# Fitting a nanobody to a RidA family protein

An aspartate sits on a loop of our target, a negative charge with leucines on either side. The target is a RidA family protein from Pseudomonadota, and our binder is a nanobody. Every structure and binding effect we discuss comes from a predictive model, not from an experiment.

Target: MIIRTNPDVGYLGADIFDAFAFRQSVKAGDTYYYAGVAPLKGTLDSLELVGKDDMTAQFNYILDVIDACLKADGLDRSKLATWTFYTTDIKAFMEVMPGILGPWVGEHRPSSTTVEVRAFVHPDQLLEITATAVAA

Starting nanobody: EVQLVESGGGLVQAGGSLGLSCSASGLPIRYSSVGWYRQAPGKQREFVARITTKGETNYADTVKGRFTISRDNAKNTVYLQMNSLKPEDTAVYYCSSKFFSYFHYWGQGTLVTVSS

Here is the predicted structure of the unmutated complex.
């Protein structure tokens, strides 16, 4: 059975999930697939980009949203199995990533991919992270 | 491809009324904030009216009480009802949509001429 939810974590409004035809959390068996988290908040009419020109602020916001989504599903960071980091500026990201990511993930380290991409849906967006967690 | 097509422009006497339509294709208009702008000869394009995805409306001071913006999401169309028209309302009227707060689309415009 597949269960699809939008955890109420102060991220995106319901109108955005409807407009782009997705759900933030999709559970299939013991596996939780999380949609890519962008440094965005709000609704179609009042969208805000968090941390303009600030890779660290965007990174920390995205990690907070992921953490909140895990908690809403009864999970924690130790349940992350894999994640992928997409960035428009890989040098800037690699400079800030070790100091933030290590302490955040601790001992339960997911598998990982990091790549540079040309653009995201918002012109000031620098980073997006997809994640998959396993409850068992 | 997203396209916005205005219609309903024409010649009208001062004090008269005219209804404009903006038909969209290539995206559901219900997810967009839609506005009307106008440009008189030799002038900059100026804001006239806007309607949000939730139906909230805003108007330029020069048209408040005379113009009404509305939307019909089922027909993928936005309307501008213009009453008590003045010669100063003469302009090319453009429909504009804004999706996700920063994707902007423009129509080609429809001419409204208000004679004295």
């Amino acid at each position: 059975m597949i269960i699809r939810t939008n955890p109420d974590v102060g991220y995106l409004g319901a109108d955005i999930f409807d407009a782009f035809a997705f759900r933030q959390s999709v559970k299939a068996g013991d596996t939780y697939y999380y949609a890519g988290v962008a440094p965005l908040k709000g609704t179609l009419d009042s969208l805000e980009l968090v941390g303009k020109d600030d890779m660290t602020a965007q990174f920390n916001y995205i990690l907070d949203v992921i953490d909140a989504c895990l908690k809403a599903d009864g999970l924690d960071r130790s349940k992350l199995a894999t994640w992928t980091f997409y960035t428009t500026d890989i040098k800037a990201f690699m400079e800030v990533m070790p100091g933030i990511l290590g302490p955040w993930v601790g001992e339960h380290r997911p598998s990982s991919t990091t790549v540079e991409v040309r653009a995201f849906v918002h012109p000031d967006q620098l980073l997006e992270i997809t994640a998959t967690a396993v409850a068992a | 491809e997203v396209q916005l097509v205005e219609s309903g422009g024409g010649l009208v006497q001062a004090g008269g009324s005219l209804g404009l339509s903006c038909s969209a294709s290539g995206l559901p208009i219900r997810y967009s904030s839609v506005g009307w702008y106008r440009q008189a000869p030799g002038k900059q394009r100026e804001f006239v009216a806007r309607i949000t995805t939730k139906g909230e409306t805003n108007y330029a001071d020069t048209v408040k009480g005379r113009f009404t913006i509305s939307r019909d999401n089922a027909k993928n169309t936005v309307y501008l009802q213009m009453n008590s028209l003045k010669p100063e309302d003469t302009a090319v009227y453009y429909c504009s949509s804004k999706f996700f707060s920063y994707f902007h689309y423009w129509g080609q415009g429809t001419l409204v001429t208000v004679s004295s």

Numbering runs sequentially along each chain, without an antibody scheme, and that aspartate is the target's Asp45. We compare each variant with the reference, the best design so far.

## T52L+K54L+F100P+S101L

In the binder's CDR2, Thr52 rests against target Asp45, while Lys54 grazes Thr43 and Asp45. In CDR3, Phe100 meets target Ile16, Phe20, Leu40, Leu47 and Val121, and Ser101 touches Leu47.

These replacements are computed to be strongly unfavorable. No reliable pose emerges, perhaps because proline removes a broad hydrophobic contact and constrains the loop.

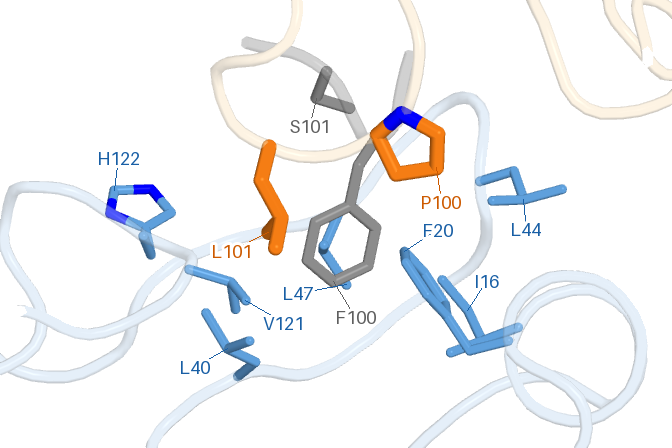
F100P+S101L near target Phe20, Leu47 and Val121, with old side chains gray, new ones orange and target residues blue. Here and below, any dashes link polar atoms that lie close in one sampled model; only those that persist from model to model count as bonds in the text.

## Y31V+T53F+F100A+Y102S

Phe100 changes again, along with Tyr31 of CDR1, which contacts target Asp18, Ala19 and Leu44. Binder Thr53 hydrogen-bonds to Asp45, and Tyr102 leans on target Pro123.

This is expected to hurt badly, and the binder cannot be placed with confidence. Losing three aromatic contacts and the threonine hydroxyl is probably too much.

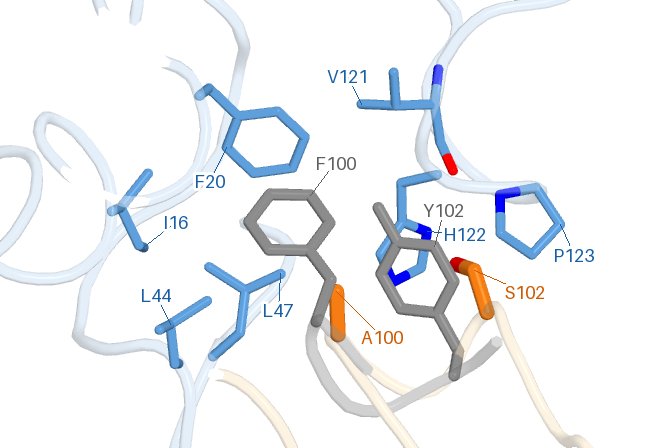
F100A+Y102S, laid onto the earlier pose, near target Phe20, Leu47 and Pro123.

## Y31K+Y102R

Now positive charges replace the binder tyrosines beside target Ala19 and Pro123. The variant is computed to be very unfavorable, with no dependable pose. Those largely nonpolar spots may suit rings better than flexible, charged chains.

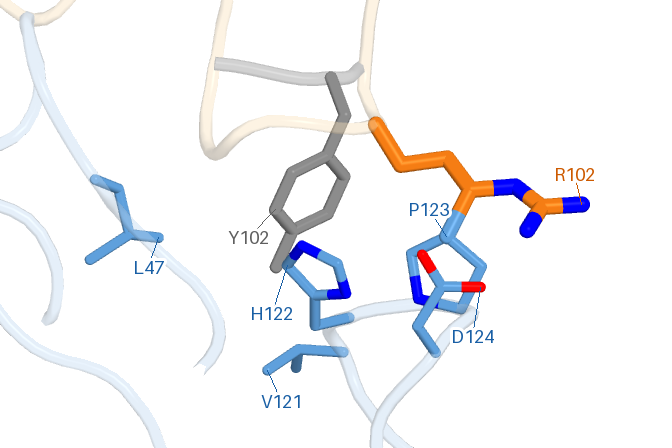
Y102R near target Val121, His122, Pro123 and Asp124.

## S101F+Y102S

Here CDR3 gains a ring where Ser101 touches target Leu47 and loses one where Tyr102 touches Pro123. The exchange is computed to be roughly neutral, so the reference stays. Phe101 reaches target Leu47 and His122, while Ser102 only brushes Val121, suggesting that gain and loss cancel.

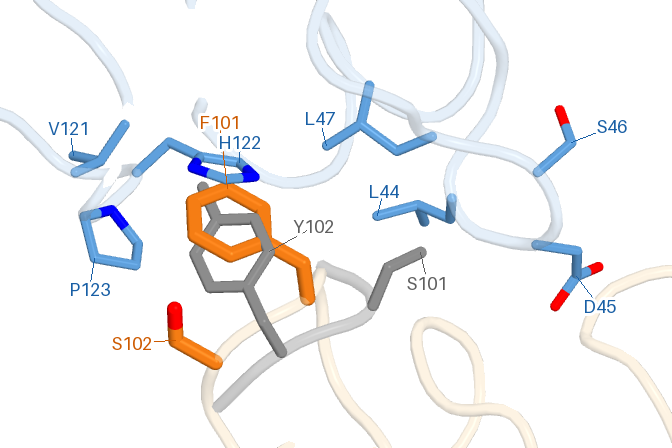
S101F+Y102S near target Leu47, Val121, His122 and Pro123.

## F100L+Y102W

Binder Phe100 spans the hydrophobic patch, whereas Tyr102 touches just target Pro123. What if the first shrinks and the second grows?

The pair is expected to help, and it becomes our reference. Leu100 keeps target Phe20 and Leu47. Trp102 covers target Leu40, Leu47, Val121, His122 and Pro123, and hydrogen-bonds to the Val121 backbone. Indole offers both a broad face and an NH donor, and the smaller leucine may make room for it, though we cannot separate their contributions.

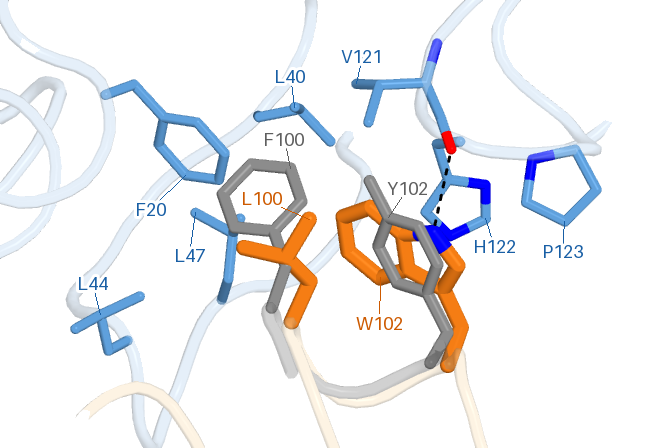
F100L+Y102W near target Phe20, Leu40, Leu47 and Val121.

## S33R+S101N+F103Y

In this reference, Ser33 of CDR1 grazes target Asp45, Ser101 hydrogen-bonds to the Leu47 backbone, and Phe103 of CDR3 skims Val121.

The combination is computed to be favorable, and we carry it forward. Asn101 preserves the Leu47 bond, while Arg33 and Tyr103 add bonds to the target backbone at Asp45 and Val121, respectively. Loops often leave backbone groups exposed, which probably suits these side chains.

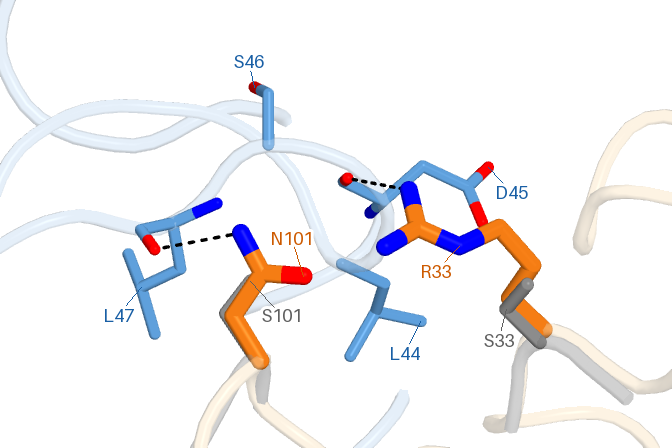
S101N+S33R near target Asp45, Ser46 and Leu47.

## Y31W+T52D+F99Y+Y103G

Binder Tyr31 lies against target Ala19 and Leu44, Thr52 against Asp45, and Phe99 of CDR3 against Phe20. Tyr103 bonds to Val121.

Replacing all four is expected to hurt greatly, and the pose becomes uncertain. Repulsion between the new aspartate and Asp45 is one plausible cause, and a glycine loosening CDR3 is another.

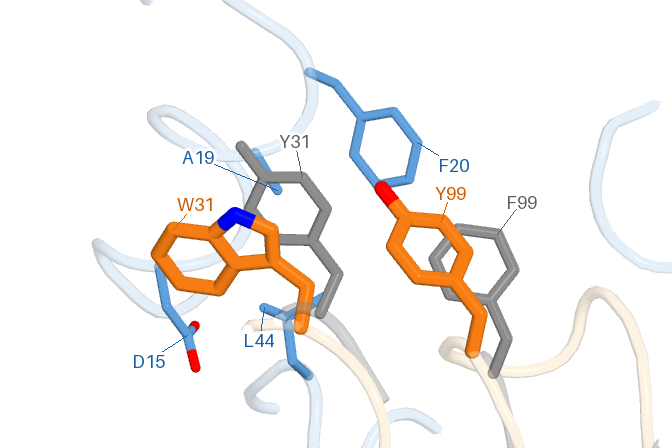
Y31W+F99Y, laid onto the earlier pose, near target Ala19, Phe20 and Leu44.

## N101W+W102Y

Binder Asn101 bonds to target Leu47, and Trp102 bridges the Leu47 and Val121 loops. Moving the tryptophan back one position is computed to be unfavorable.

Trp101 takes over the old tryptophan's contacts, and Tyr102 also bonds to Val121. However, binder Arg33 and Tyr103 lose their backbone bonds, despite extra packing by Tyr31 and Leu100. The binder seems to shift to seat the indole, at a cost elsewhere.

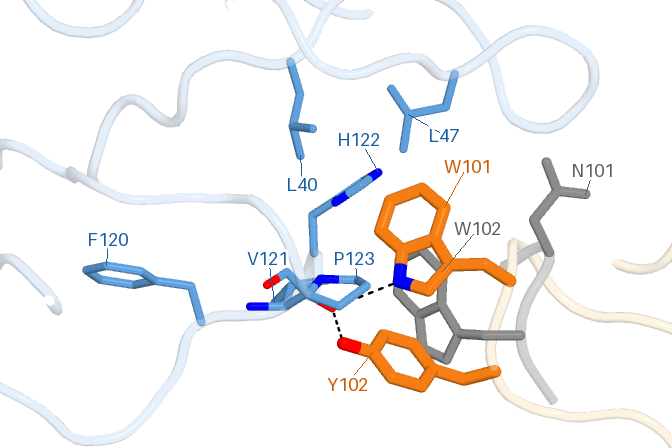
N101W+W102Y near target Leu47, Val121 and Pro123, with the old binder laid onto the new pose.

## R33A+N101G+W102F+Y103I

All four original residues hydrogen-bond to the target backbone, at Asp45, Leu47 or Val121. Their replacement is expected to hurt. Phe102 still meets target Val121, His122 and Pro123, but Ala33 and Gly101 make only glancing contact, and Ile103 makes none that lasts. The missing bonds and smaller ring likely share the blame.

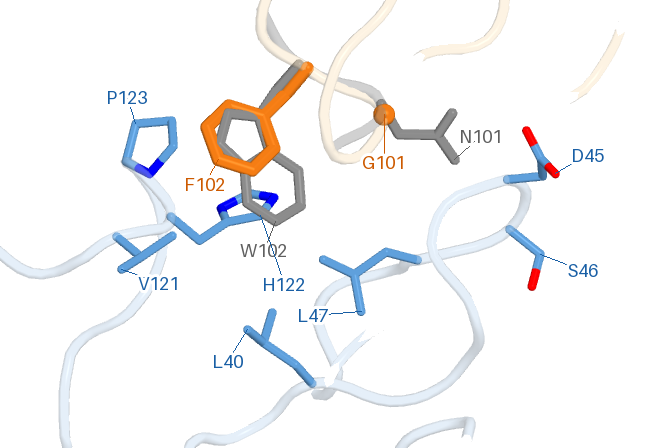
W102F+N101G near target Leu47, Val121, His122 and Pro123.

## Y31D+N101S

We return to binder Tyr31, against target Ala19 and Leu44, and Asn101, bonded to Leu47. This variant is computed to be unfavorable. Those contacts survive, and binder Arg33 even gains packing against Asp45, so contacts alone do not explain the result. Asp31 may be poorly suited to an already acidic neighborhood.

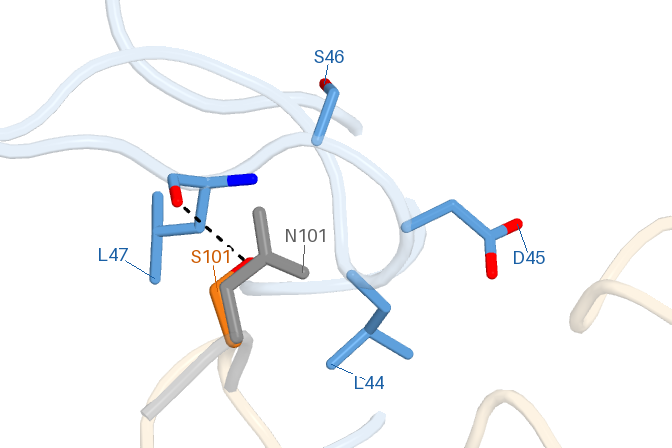
N101S near target Leu44, Asp45, Ser46 and Leu47.

## T52S+T53N+L100F

Both CDR2 threonines press against target Asp45, with Thr53 supplying hydrogen bonds, while Leu100 touches Phe20 and Leu47.

The replacements look conservative, yet are expected to hurt severely, leaving no trustworthy pose. The fit around Asp45 may require threonine's shape, or the restored Phe100 may crowd the binder's Trp102.

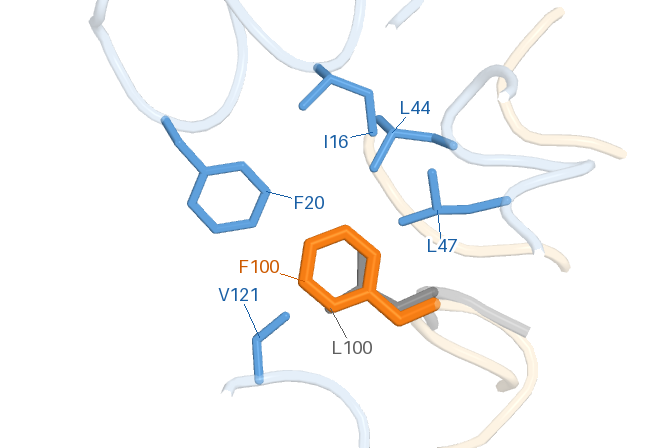
L100F near target Ile16, Phe20, Leu47 and Val121.

## Y31F+F99V+Y103F

This variant removes hydroxyls from Tyr31, beside target Ala19 and Leu44, and from Tyr103, bonded to Val121. It also shrinks Phe99, which meets target Phe20.

The result is computed to be unfavorable. Phe31 retains only Ala19, Val99 loses steady contact, and Phe103 touches Val121 without a hydrogen bond. Any of these losses could contribute.

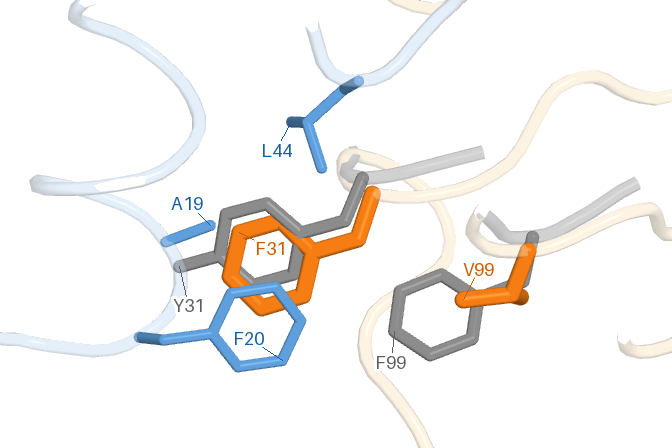
Y31F+F99V near target Ala19, Phe20 and Leu44.

## Y31V+N101H

Again we start from Tyr31 on target Ala19 and Leu44, and Asn101 on the Leu47 backbone. The pair is expected to hurt.

Val31 keeps both contacts. His101 moves its bond to the target's Asp45 backbone, and binder Arg33 loses its own bond there, which suggests competition for one partner.

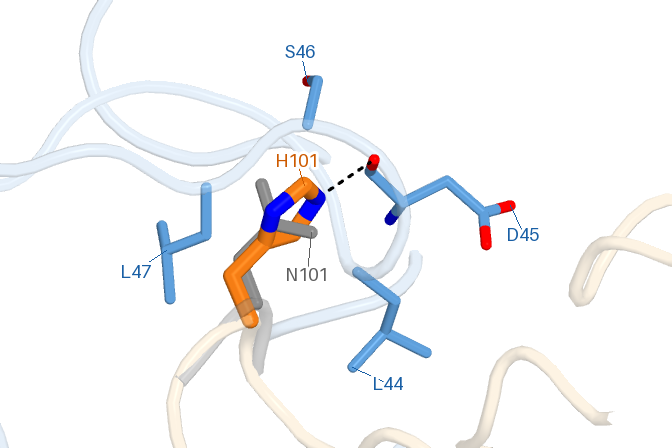
N101H near target Asp45, Ser46 and Leu47.

## W102R+Y103I

Binder Trp102 covers the patch between target Leu47 and Pro123, and both it and Tyr103 bond to Val121. Replacing them is computed to be highly unfavorable.

Both new residues touch Pro123, and Arg102 forms a salt bridge with target Asp124, but it also approaches the target's positive Lys52. The Val121 bonds vanish. The salt bridge apparently cannot repay these costs and the lost indole packing.

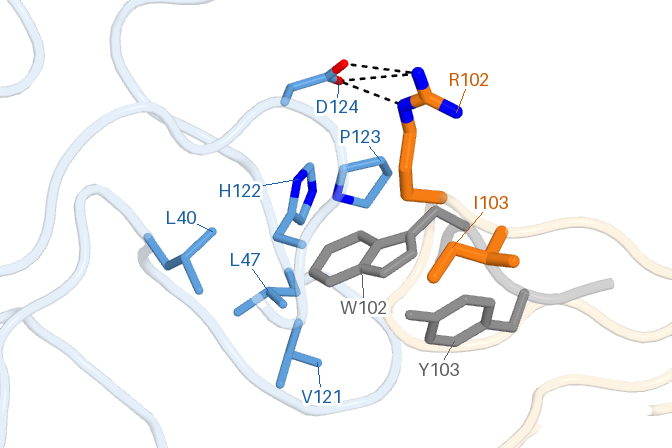
W102R+Y103I near target Val121, Pro123 and Asp124.

## Y31V+R33K+V34M+H104R

In CDR1, Tyr31 touches target Ala19 and Leu44, and Arg33 bonds to the Asp45 backbone. Neighboring Val34 and CDR3's His104 make no stable target contact.

This set is expected to help, and it becomes the reference. Lys33 keeps the bond and also lies against Asp45, while Val31 only skims Ala19 and Leu44. Met34 and Arg104 make no lasting contact. A closer lysine fit or indirect effects on loop shape might be responsible, but no replacement is isolated.

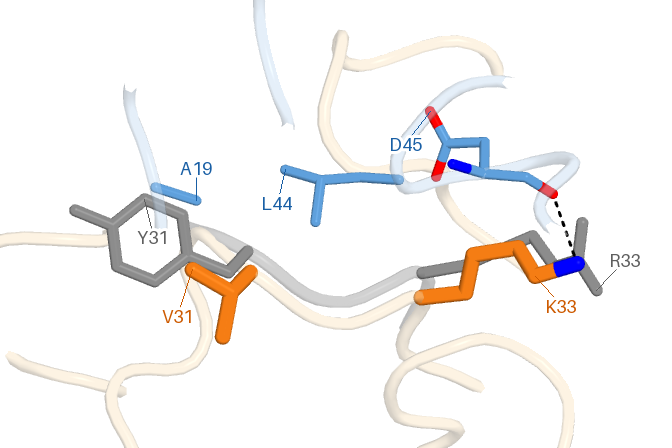
Y31V+R33K near target Ala19, Leu44 and Asp45.

## R30G+F99I+L100S

Arg30 of CDR1 brushes target Leu44. Binder Phe99 and Leu100 share target Phe20, with Leu100 also reaching Leu47.

The variant is computed to be strongly unfavorable and has no convincing pose. Stripping hydrophobic cover from Phe20 is a likely reason.

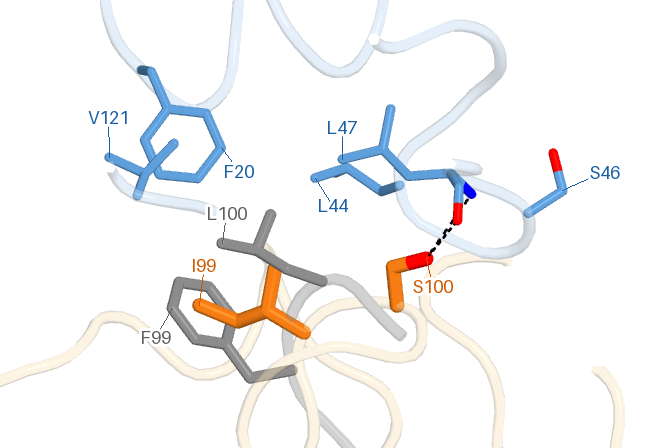
L100S+F99I near target Phe20, Leu44 and Leu47.

## Y31V+S33K+V34M+F100L+S101N+Y102W+F103Y+H104R

These accumulated replacements give our best design, computed to be far more favorable than the start, with a confidently predicted interface.

Final nanobody: EVQLVESGGGLVQAGGSLGLSCSASGLPIRVSKMGWYRQAPGKQREFVARITTKGETNYADTVKGRFTISRDNAKNTVYLQMNSLKPEDTAVYYCSSKFLNWYRYWGQGTLVTVSS

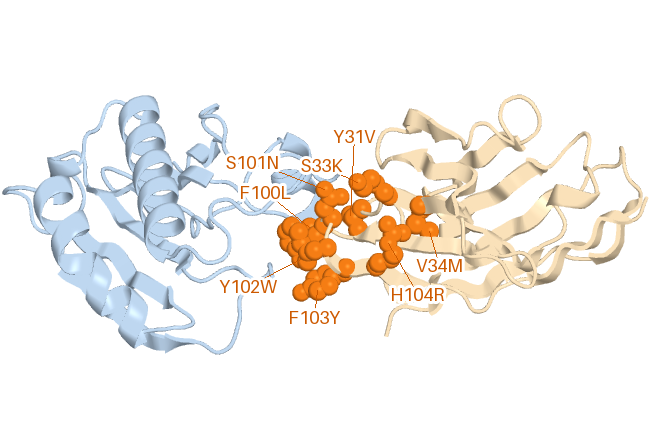
The final complex, with the target pale blue, the binder pale orange and side chains that differ from the start as orange spheres.

So what does this target want? The predictions favor a hydrophobic center on CDR3: Phe99 and Leu100 against target Phe20, and a tryptophan at 102 bridging Leu47 and the Val121 loop. Around it, they favor hydrogen bonds to the target backbone, from Asn101 to Leu47, from Trp102 and Tyr103 to Val121, and from lysine or arginine at 33 to Asp45. In CDR2, Thr52 and Thr53 hold that same aspartate, while Lys54 forms a salt bridge with target Asp15.

Because the replacements come in groups, the warnings are inferences. The predictions disfavor small residues or proline at binder position 100, loss of the ring at 99, arginine at 102, acidic residues at 31 or 52, and bulk at 101 that displaces neighboring bonds. They favor leaving both threonines in place around the target's Asp45.